# Mutating a minibinder against a PIN domain protein

The target was a PIN domain-containing protein from the Terrabacteria group.

Target sequence: MNQEIIVDTSALIAFFVKSETNHQIAKQYVLNNYHYRWVILETVFDETVTWIRTKISSSASIKIGQILRTEHRYVTISDQDDQAVWEAFCKYDDKKWSYTDCSILVMANRLNICEVFAFDEHIRQMKGLGIICLPNLK

Starting binder sequence: SSELAEEAARLIRQKPTRAEALAFVDDIVRRIGLSGWDPVDLPLFKRRLYVAIMSGDEARGKALIEAAERRN

Structure prediction before any mutation:
Amino acid sequence: MNQEIIVDTSALIAFFVKSETNHQIAKQYVLNNYHYRWVILETVFDETVTWIRTKISSSASIKIGQILRTEHRYVTISDQDDQAVWEAFCKYDDKKWSYTDCSILVMANRLNICEVFAFDEHIRQMKGLGIICLPNLK
Amino acid sequence: SSELAEEAARLIRQKPTRAEALAFVDDIVRRIGLSGWDPVDLPLFKRRLYVAIMSGDEARGKALIEAAERRN
Repeated sequence: MNQEIIVDTSALIAFFVKSETNHQIAKQYVLNNYHYRWVILETVFDETVTWIRTKISSSASIKIGQILRTEHRYVTISDQDDQAVWEAFCKYDDKKWSYTDCSILVMANRLNICEVFAFDEHIRQMKGLGIICLPNLK
Repeated sequence: SSELAEEAARLIRQKPTRAEALAFVDDIVRRIGLSGWDPVDLPLFKRRLYVAIMSGDEARGKALIEAAERRN
């Protein structure tokens, strides 16, 4: 398993939730790229399972959370890396990037993974910082 | 017993390239007729089988195929 991709909350929700606008695109991307190992940051995990619990159901949240924790590369954020995330959050004060978005930027550099599976404009805005947002919609 | 599961075991023993593994997984999906599976379940099956092949896990690869055949 040679190729890794960081997965954003927007992509996880699109993939797992049939009513999402990007569901078909997410499904097709995963079908065509199933050899990628998903990297699930704990910030993304937190955001995803919380959203699914509140918007869909607790049982769906637990089922999906189990998949994210057991079948993919689950990555916790160290105290040192969390400090770097806070610094990025403060630095990019002209952006609407969430703490989770900043954790993706920091951890992409930390893990040397430039590819991010996402449907979030904020991730697309990181292109100048070395982030490749996939799938490329245009 | 499954001919497809035994094919997977043979492929795994050959230590296939990534391209060979991807082609085999796609062939399994077509031959069992899994295209009607839930759009979440199918990509997860494909990834699970691919990982079993690339990690050399014959037992897991066979079990995945046999379970897919029973479901289908």

Every structure here was predicted, and every statement about binding comes from those predictions rather than from measurement.

## Round 1: L22I+K46R

L22I+K46R was disfavored by the calculation relative to the starting design. In the binder, Leu22 on helix 2 had rested against target Tyr34 and His35, with a backbone hydrogen bond to Tyr34, while Lys46 on helix 3 lay against the same tyrosine. The mutant could not be placed reliably on the target, so its contacts offered no explanation, and the starting design remained the running best.

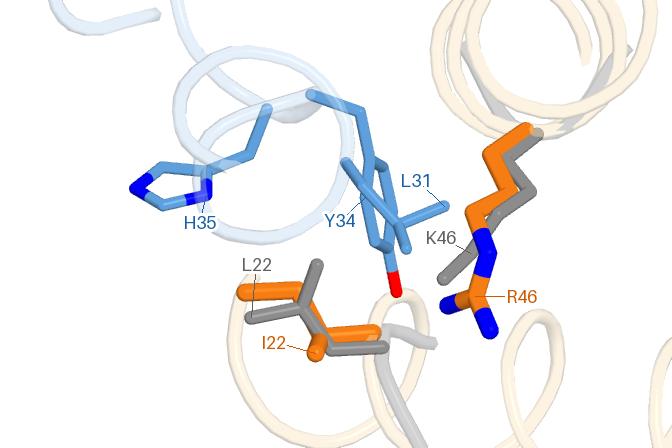
L22I+K46R near target Leu31, Tyr34 and His35, with old side chains gray, new ones orange and target residues blue. Only one of the repeated predictions is pictured each time, with dashes for its possible hydrogen bonds; the text goes by what most predictions agree on, which may be fewer bonds.

## Round 2: R18T+S55M

R18T+S55M was predicted to destabilize the complex and was dropped. Binder Arg18 on helix 2 had only grazed target Asn2 and Gln3, and binder Ser55 on helix 3 had no consistent contact. Such sparse contacts did not explain why the mutant lacked a dependable binding arrangement.

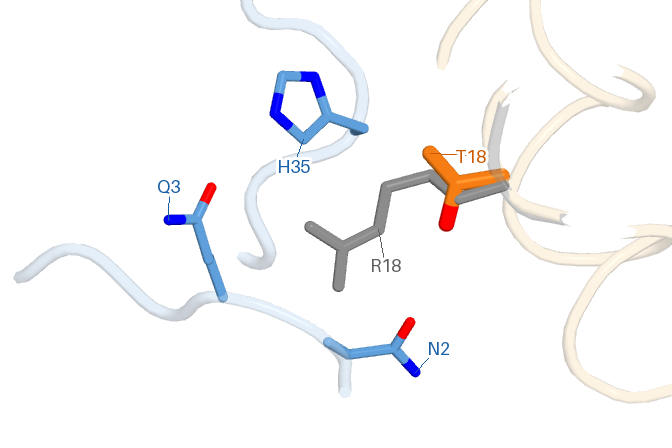
R18T beside target Asn2, Gln3 and His35.

## Round 3: V40W

V40W was expected to hurt binding. Binder Val40 on helix 3 had nestled against Phe15 and Phe16 on a target helix, whereas the tryptophan variant gave no trustworthy placement. A bulky indole may not have fitted where the compact valine did, and valine stayed.

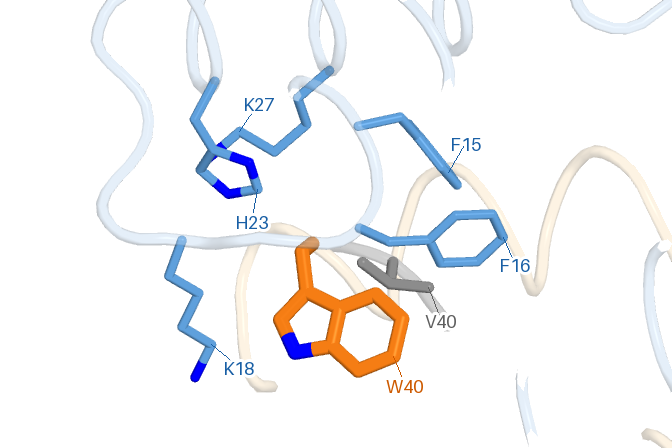
V40W with target Phe15, Phe16 and their neighbors.

## Round 4: P43K

P43K was strongly favored by the calculation and became the running best. Binder Pro43 on helix 3 had touched target Phe15, Val30 and Leu31. Lysine kept Phe15 and Val30, exchanged Leu31 for target Trp38 and hydrogen-bonded to target His72. Nearby, binder Pro39 gained contact with target Phe15, binder Leu44 met target Glu71, and binder Lys46 formed a hydrogen bond to the backbone of target Leu31.

Lysine's long hydrocarbon stem probably reached nonpolar surface that proline could not. Replacing proline also restored a backbone NH, which may have let the helix settle better.

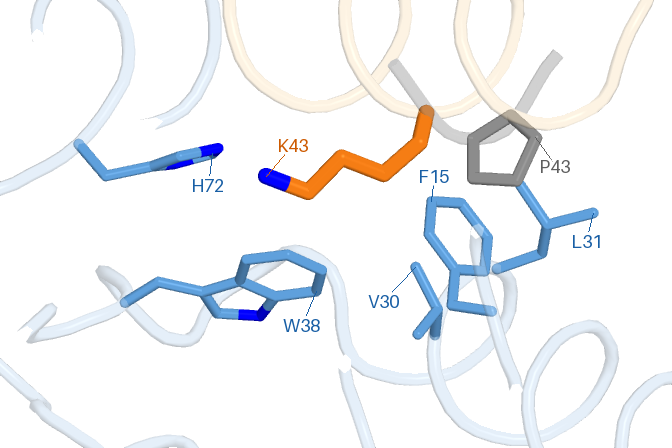
P43K among target Phe15, Val30, Leu31, Trp38 and His72.

## Round 5: K46R

K46R, this time alone, was predicted to destabilize the complex greatly, so lysine was retained. Both side chains lay against target Tyr34 and hydrogen-bonded to the backbone of target Leu31, leaving the loss unexplained by contacts. Since the charge was conserved, side-chain shape may have mattered.

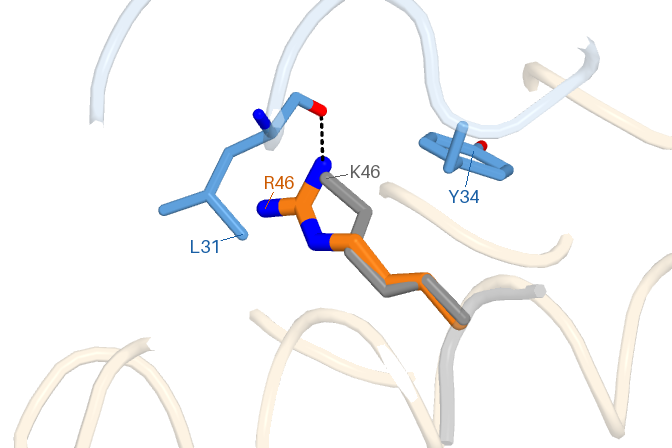
K46R next to target Leu31 and Tyr34.

## Round 6: R47Q

R47Q left predicted stability about the same and was not adopted. Binder Arg47 on helix 3 had hydrogen-bonded to the backbone of target Tyr34 and His35 and leaned on target Arg37. Glutamine merely brushed target Tyr34, Tyr36, Glu71 and His72, suggesting that arginine's bonds brought little net benefit.

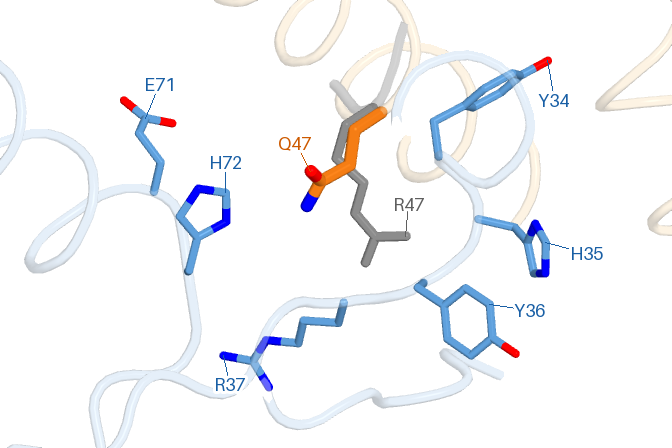
R47Q facing target Tyr34 through Arg37, Glu71 and His72.

## Round 7: L22I+K43W

L22I+K43W was predicted to stabilize the complex, and both mutations entered the running best. Binder Trp43 kept lysine's contacts with target Phe15, Val30 and Trp38, added Ile67, and rested against His72 instead of hydrogen-bonding to it. Binder Ile22 preserved the packing and backbone hydrogen bond with target Tyr34 and also touched His35. Elsewhere, binder Arg47 gained a hydrogen bond to the backbone of target Tyr36, while binder Pro39 lost target Phe15.

A broad indole plausibly suited this largely aromatic, nonpolar patch, but neither mutation was tested alone, so the credit could not be assigned.

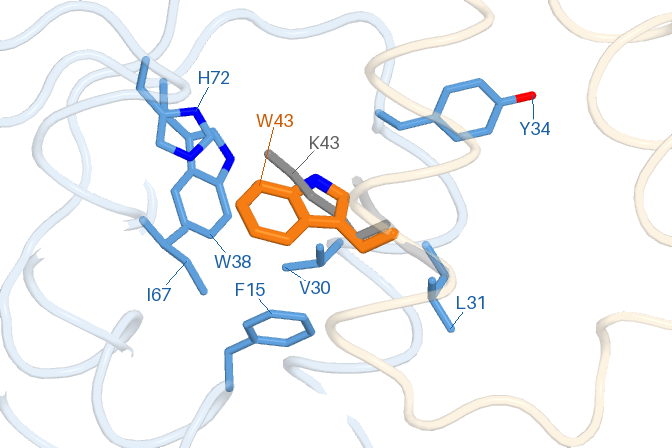
K43W among target Phe15, Val30, Trp38, Ile67 and His72.

## Round 8: V25I

V25I was expected neither to help nor to hurt. At this helix 2 position, valine and isoleucine both sat against target Tyr34. The extra carbon found no new partner, and the binder kept Val25.

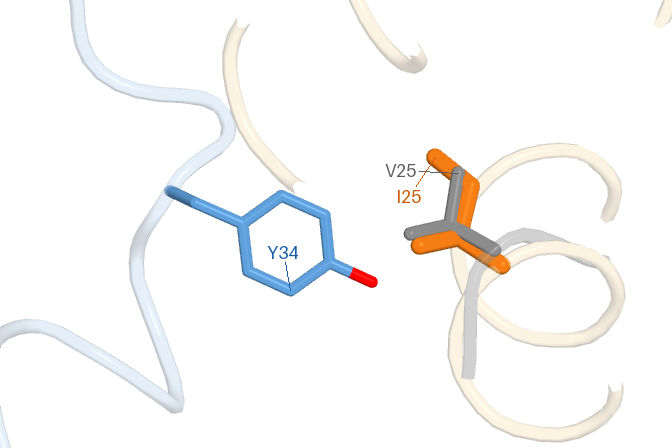
V25I beside target Tyr34.

## Round 9: R18E+D26E

R18E+D26E was roughly neutral in the calculation and was not carried forward. Binder Glu18 lost arginine's hydrogen bond to target Gln3 but still touched target His35. Further along helix 2, binder Glu26 reproduced aspartate's hydrogen bond and packing with target Tyr34. Together, a charge reversal and a longer acid appeared tolerable.

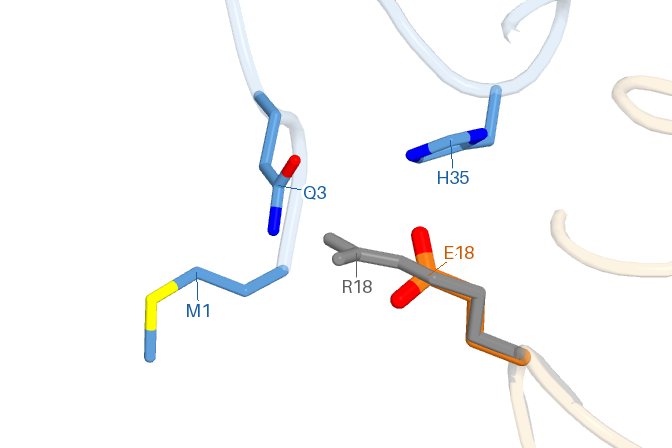
R18E near target Met1, Gln3 and His35.

## Round 10: L44F+R47K

L44F+R47K was expected to hurt binding badly, and both were discarded. Binder Phe44 touched target Ile67 and Glu71, as leucine had. Binder Lys47 gave up arginine's hydrogen bonds to the target backbone at Tyr34, His35 and Tyr36 and its packing on Tyr34 and Arg37, bonding instead to the backbone of target Glu71.

It was tempting to blame those lost bonds, but R47Q had shed similar ones without a predicted penalty. Crowding by phenylalanine was another possibility that this pair could not isolate.

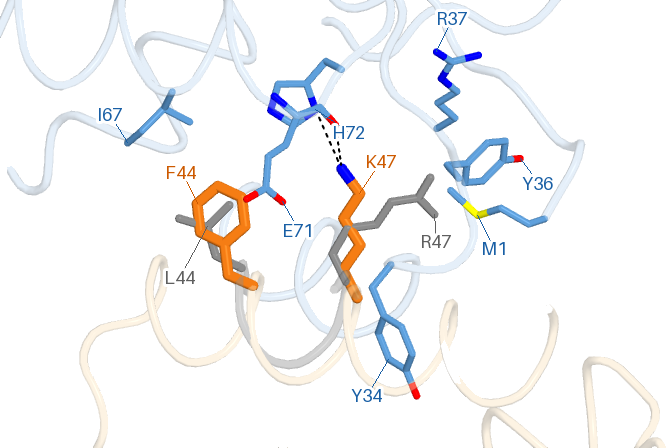
L44F+R47K with target Tyr34, Tyr36, Arg37, Ile67 and Glu71.

## Round 11: R18K+V25E

R18K+V25E was heavily disfavored by the calculation, leaving the running best unchanged. Binder Lys18 lost the hydrogen bond to target Gln3 and the contact with His35, only skimming the target's N-terminus. Binder Glu25 stayed against target Tyr34 and added a hydrogen bond to it. Stripping water from a carboxylate may have cost more than that bond repaid, although the lysine could also have contributed.

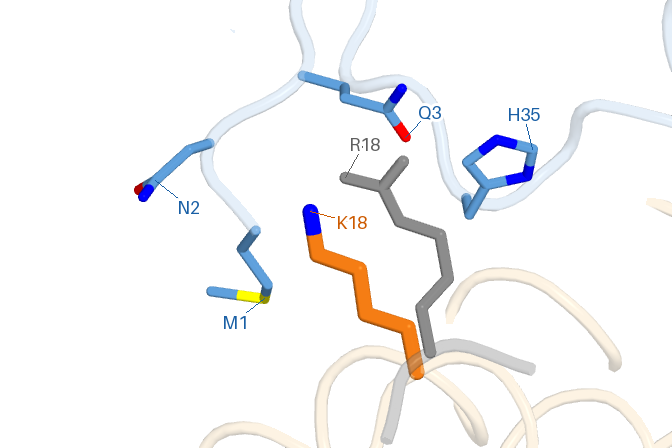
R18K near target Met1, Asn2, Gln3 and His35.

## Round 12: K46T+R48L

K46T+R48L was predicted to destabilize the complex and was set aside. Binder Thr46 still touched target Tyr34 but lacked the hydrogen bond to the backbone of target Leu31. Binder Leu48, also on helix 3, replaced a salt bridge to target Glu71 with a glancing contact, and binder Ile22 lost its packing against target Tyr34. Any of these losses might have mattered.

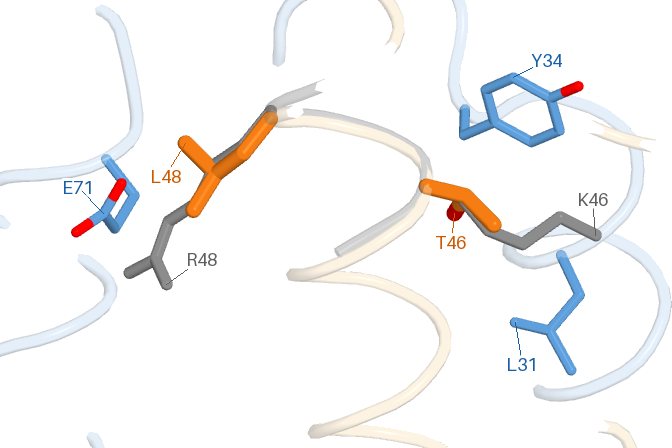
K46T+R48L with target Leu31, Tyr34 and Glu71.

## Round 13: I22Y

With I22Y, predicted stability hardly moved, so isoleucine stayed. Binder Tyr22 retained the existing contacts and added hydrogen bonds to the backbone of target Tyr34 and His35 and to the His35 side chain. These bonds may simply have replaced ones that the target loop otherwise made with water.

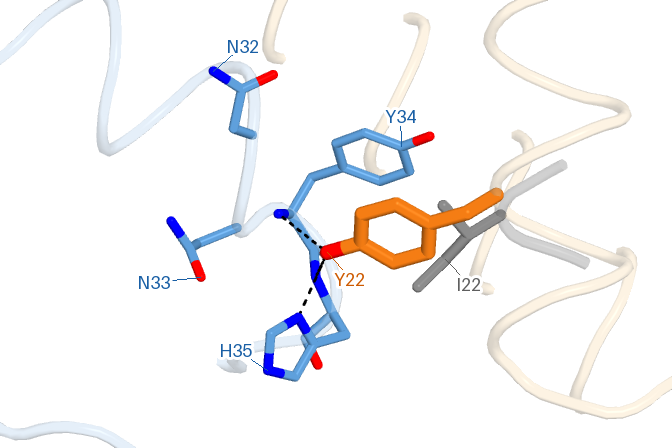
I22Y alongside target Asn32, Asn33, Tyr34 and His35.

## Round 14: R47W

R47W was neither favored nor disfavored by the calculation and was not kept. Tryptophan dropped arginine's bonds to the target's Tyr34 loop, lay against target His35, Arg37 and His72, and hydrogen-bonded to the backbone of target Glu71. Binder Arg18 and Ile22 lost their packing on target His35 and Tyr34, respectively, so gains and losses may have canceled.

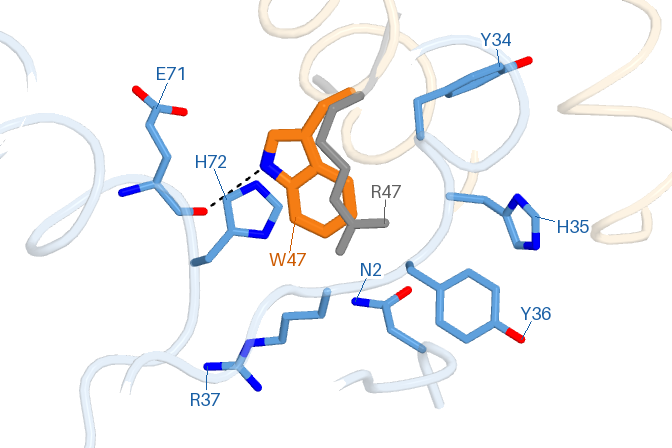
R47W among target Tyr34, His35, Arg37, Glu71 and His72.

## Round 15: R18S+R48Y

R18S+R48Y made little difference to predicted binding, and the running best stood. Binder Ser18 lost the bond to target Gln3 and scarcely reached His35. Binder Tyr48 rested against target Glu71 in place of the salt bridge, while binder Leu44 lost contact with that glutamate. Binder Arg60 formed a new salt bridge to it, perhaps compensating.

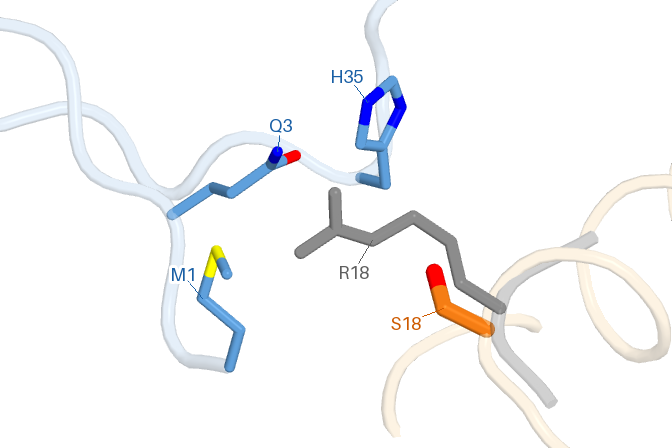
R18S near target Met1, Gln3 and His35.

## Round 16: V40K+K46L

V40K+K46L was expected to hurt binding severely and was rejected. Binder Lys40 kept target Phe16 but traded Phe15 for Ile67, bringing a charge toward nonpolar surface. Binder Leu46 touched target Leu31 and Tyr34, but its side chain could not donate lysine's hydrogen bond. Either change could have been responsible.

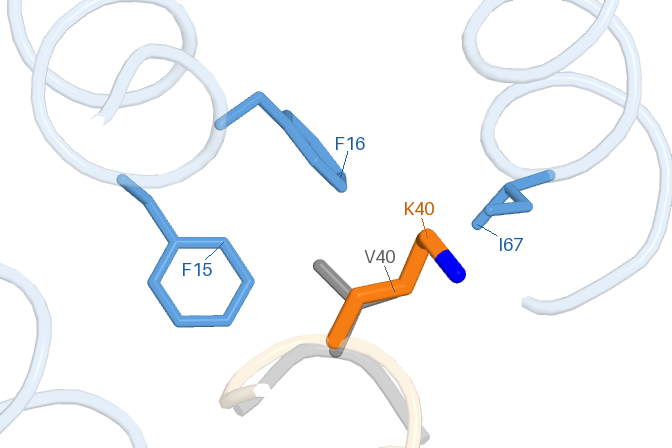
V40K with target Phe15, Phe16 and Ile67.

## The final design and what the target wants

The overall best came from round 7 and differed from the start by L22I+P43W. The calculation strongly favored it over the starting design, and its interface was predicted with confidence.

Final binder sequence: SSELAEEAARLIRQKPTRAEAIAFVDDIVRRIGLSGWDPVDLWLFKRRLYVAIMSGDEARGKALIEAAERRN

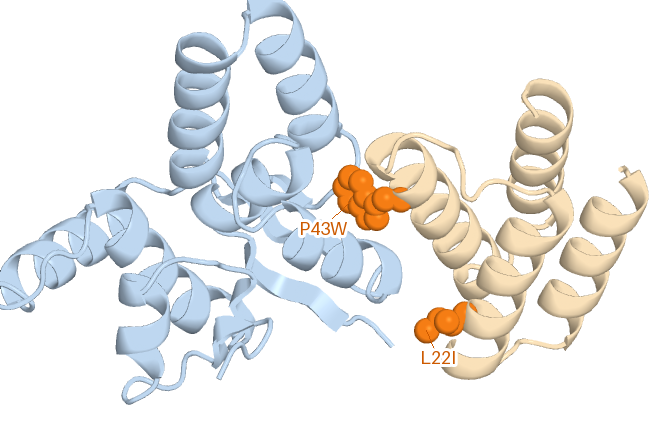
The final complex, with the target pale blue, the binder pale orange and the side chains changed by L22I+P43W as orange spheres.

The predictions favored a long side chain with ample nonpolar surface at binder position 43, reaching target Phe15, Val30, Trp38 and His72. Lysine gave the only gain isolated to one mutation, and tryptophan, paired with Ile22, improved on it.

They also favored keeping binder Val40, small and nonpolar, against target Phe15 and Phe16, and binder Lys46 between target Tyr34 and the Leu31 backbone. Every design that altered either was disfavored. Around target Tyr34, the models accepted isoleucine or tyrosine at binder position 22, valine or isoleucine at 25, and either acid at 26. Near target Glu71, they supported binder Leu44 and a salt-bridging arginine, although that evidence came from paired mutations. Binder positions 18 and 47 tolerated quite different side chains.

The predictions argued against tryptophan at binder position 40 and even the conservative arginine at 46. Less certainly, they argued against charge at 25 or 40 and the L44F+R47K combination. Extra hydrogen bonds alone did not reliably improve predicted binding.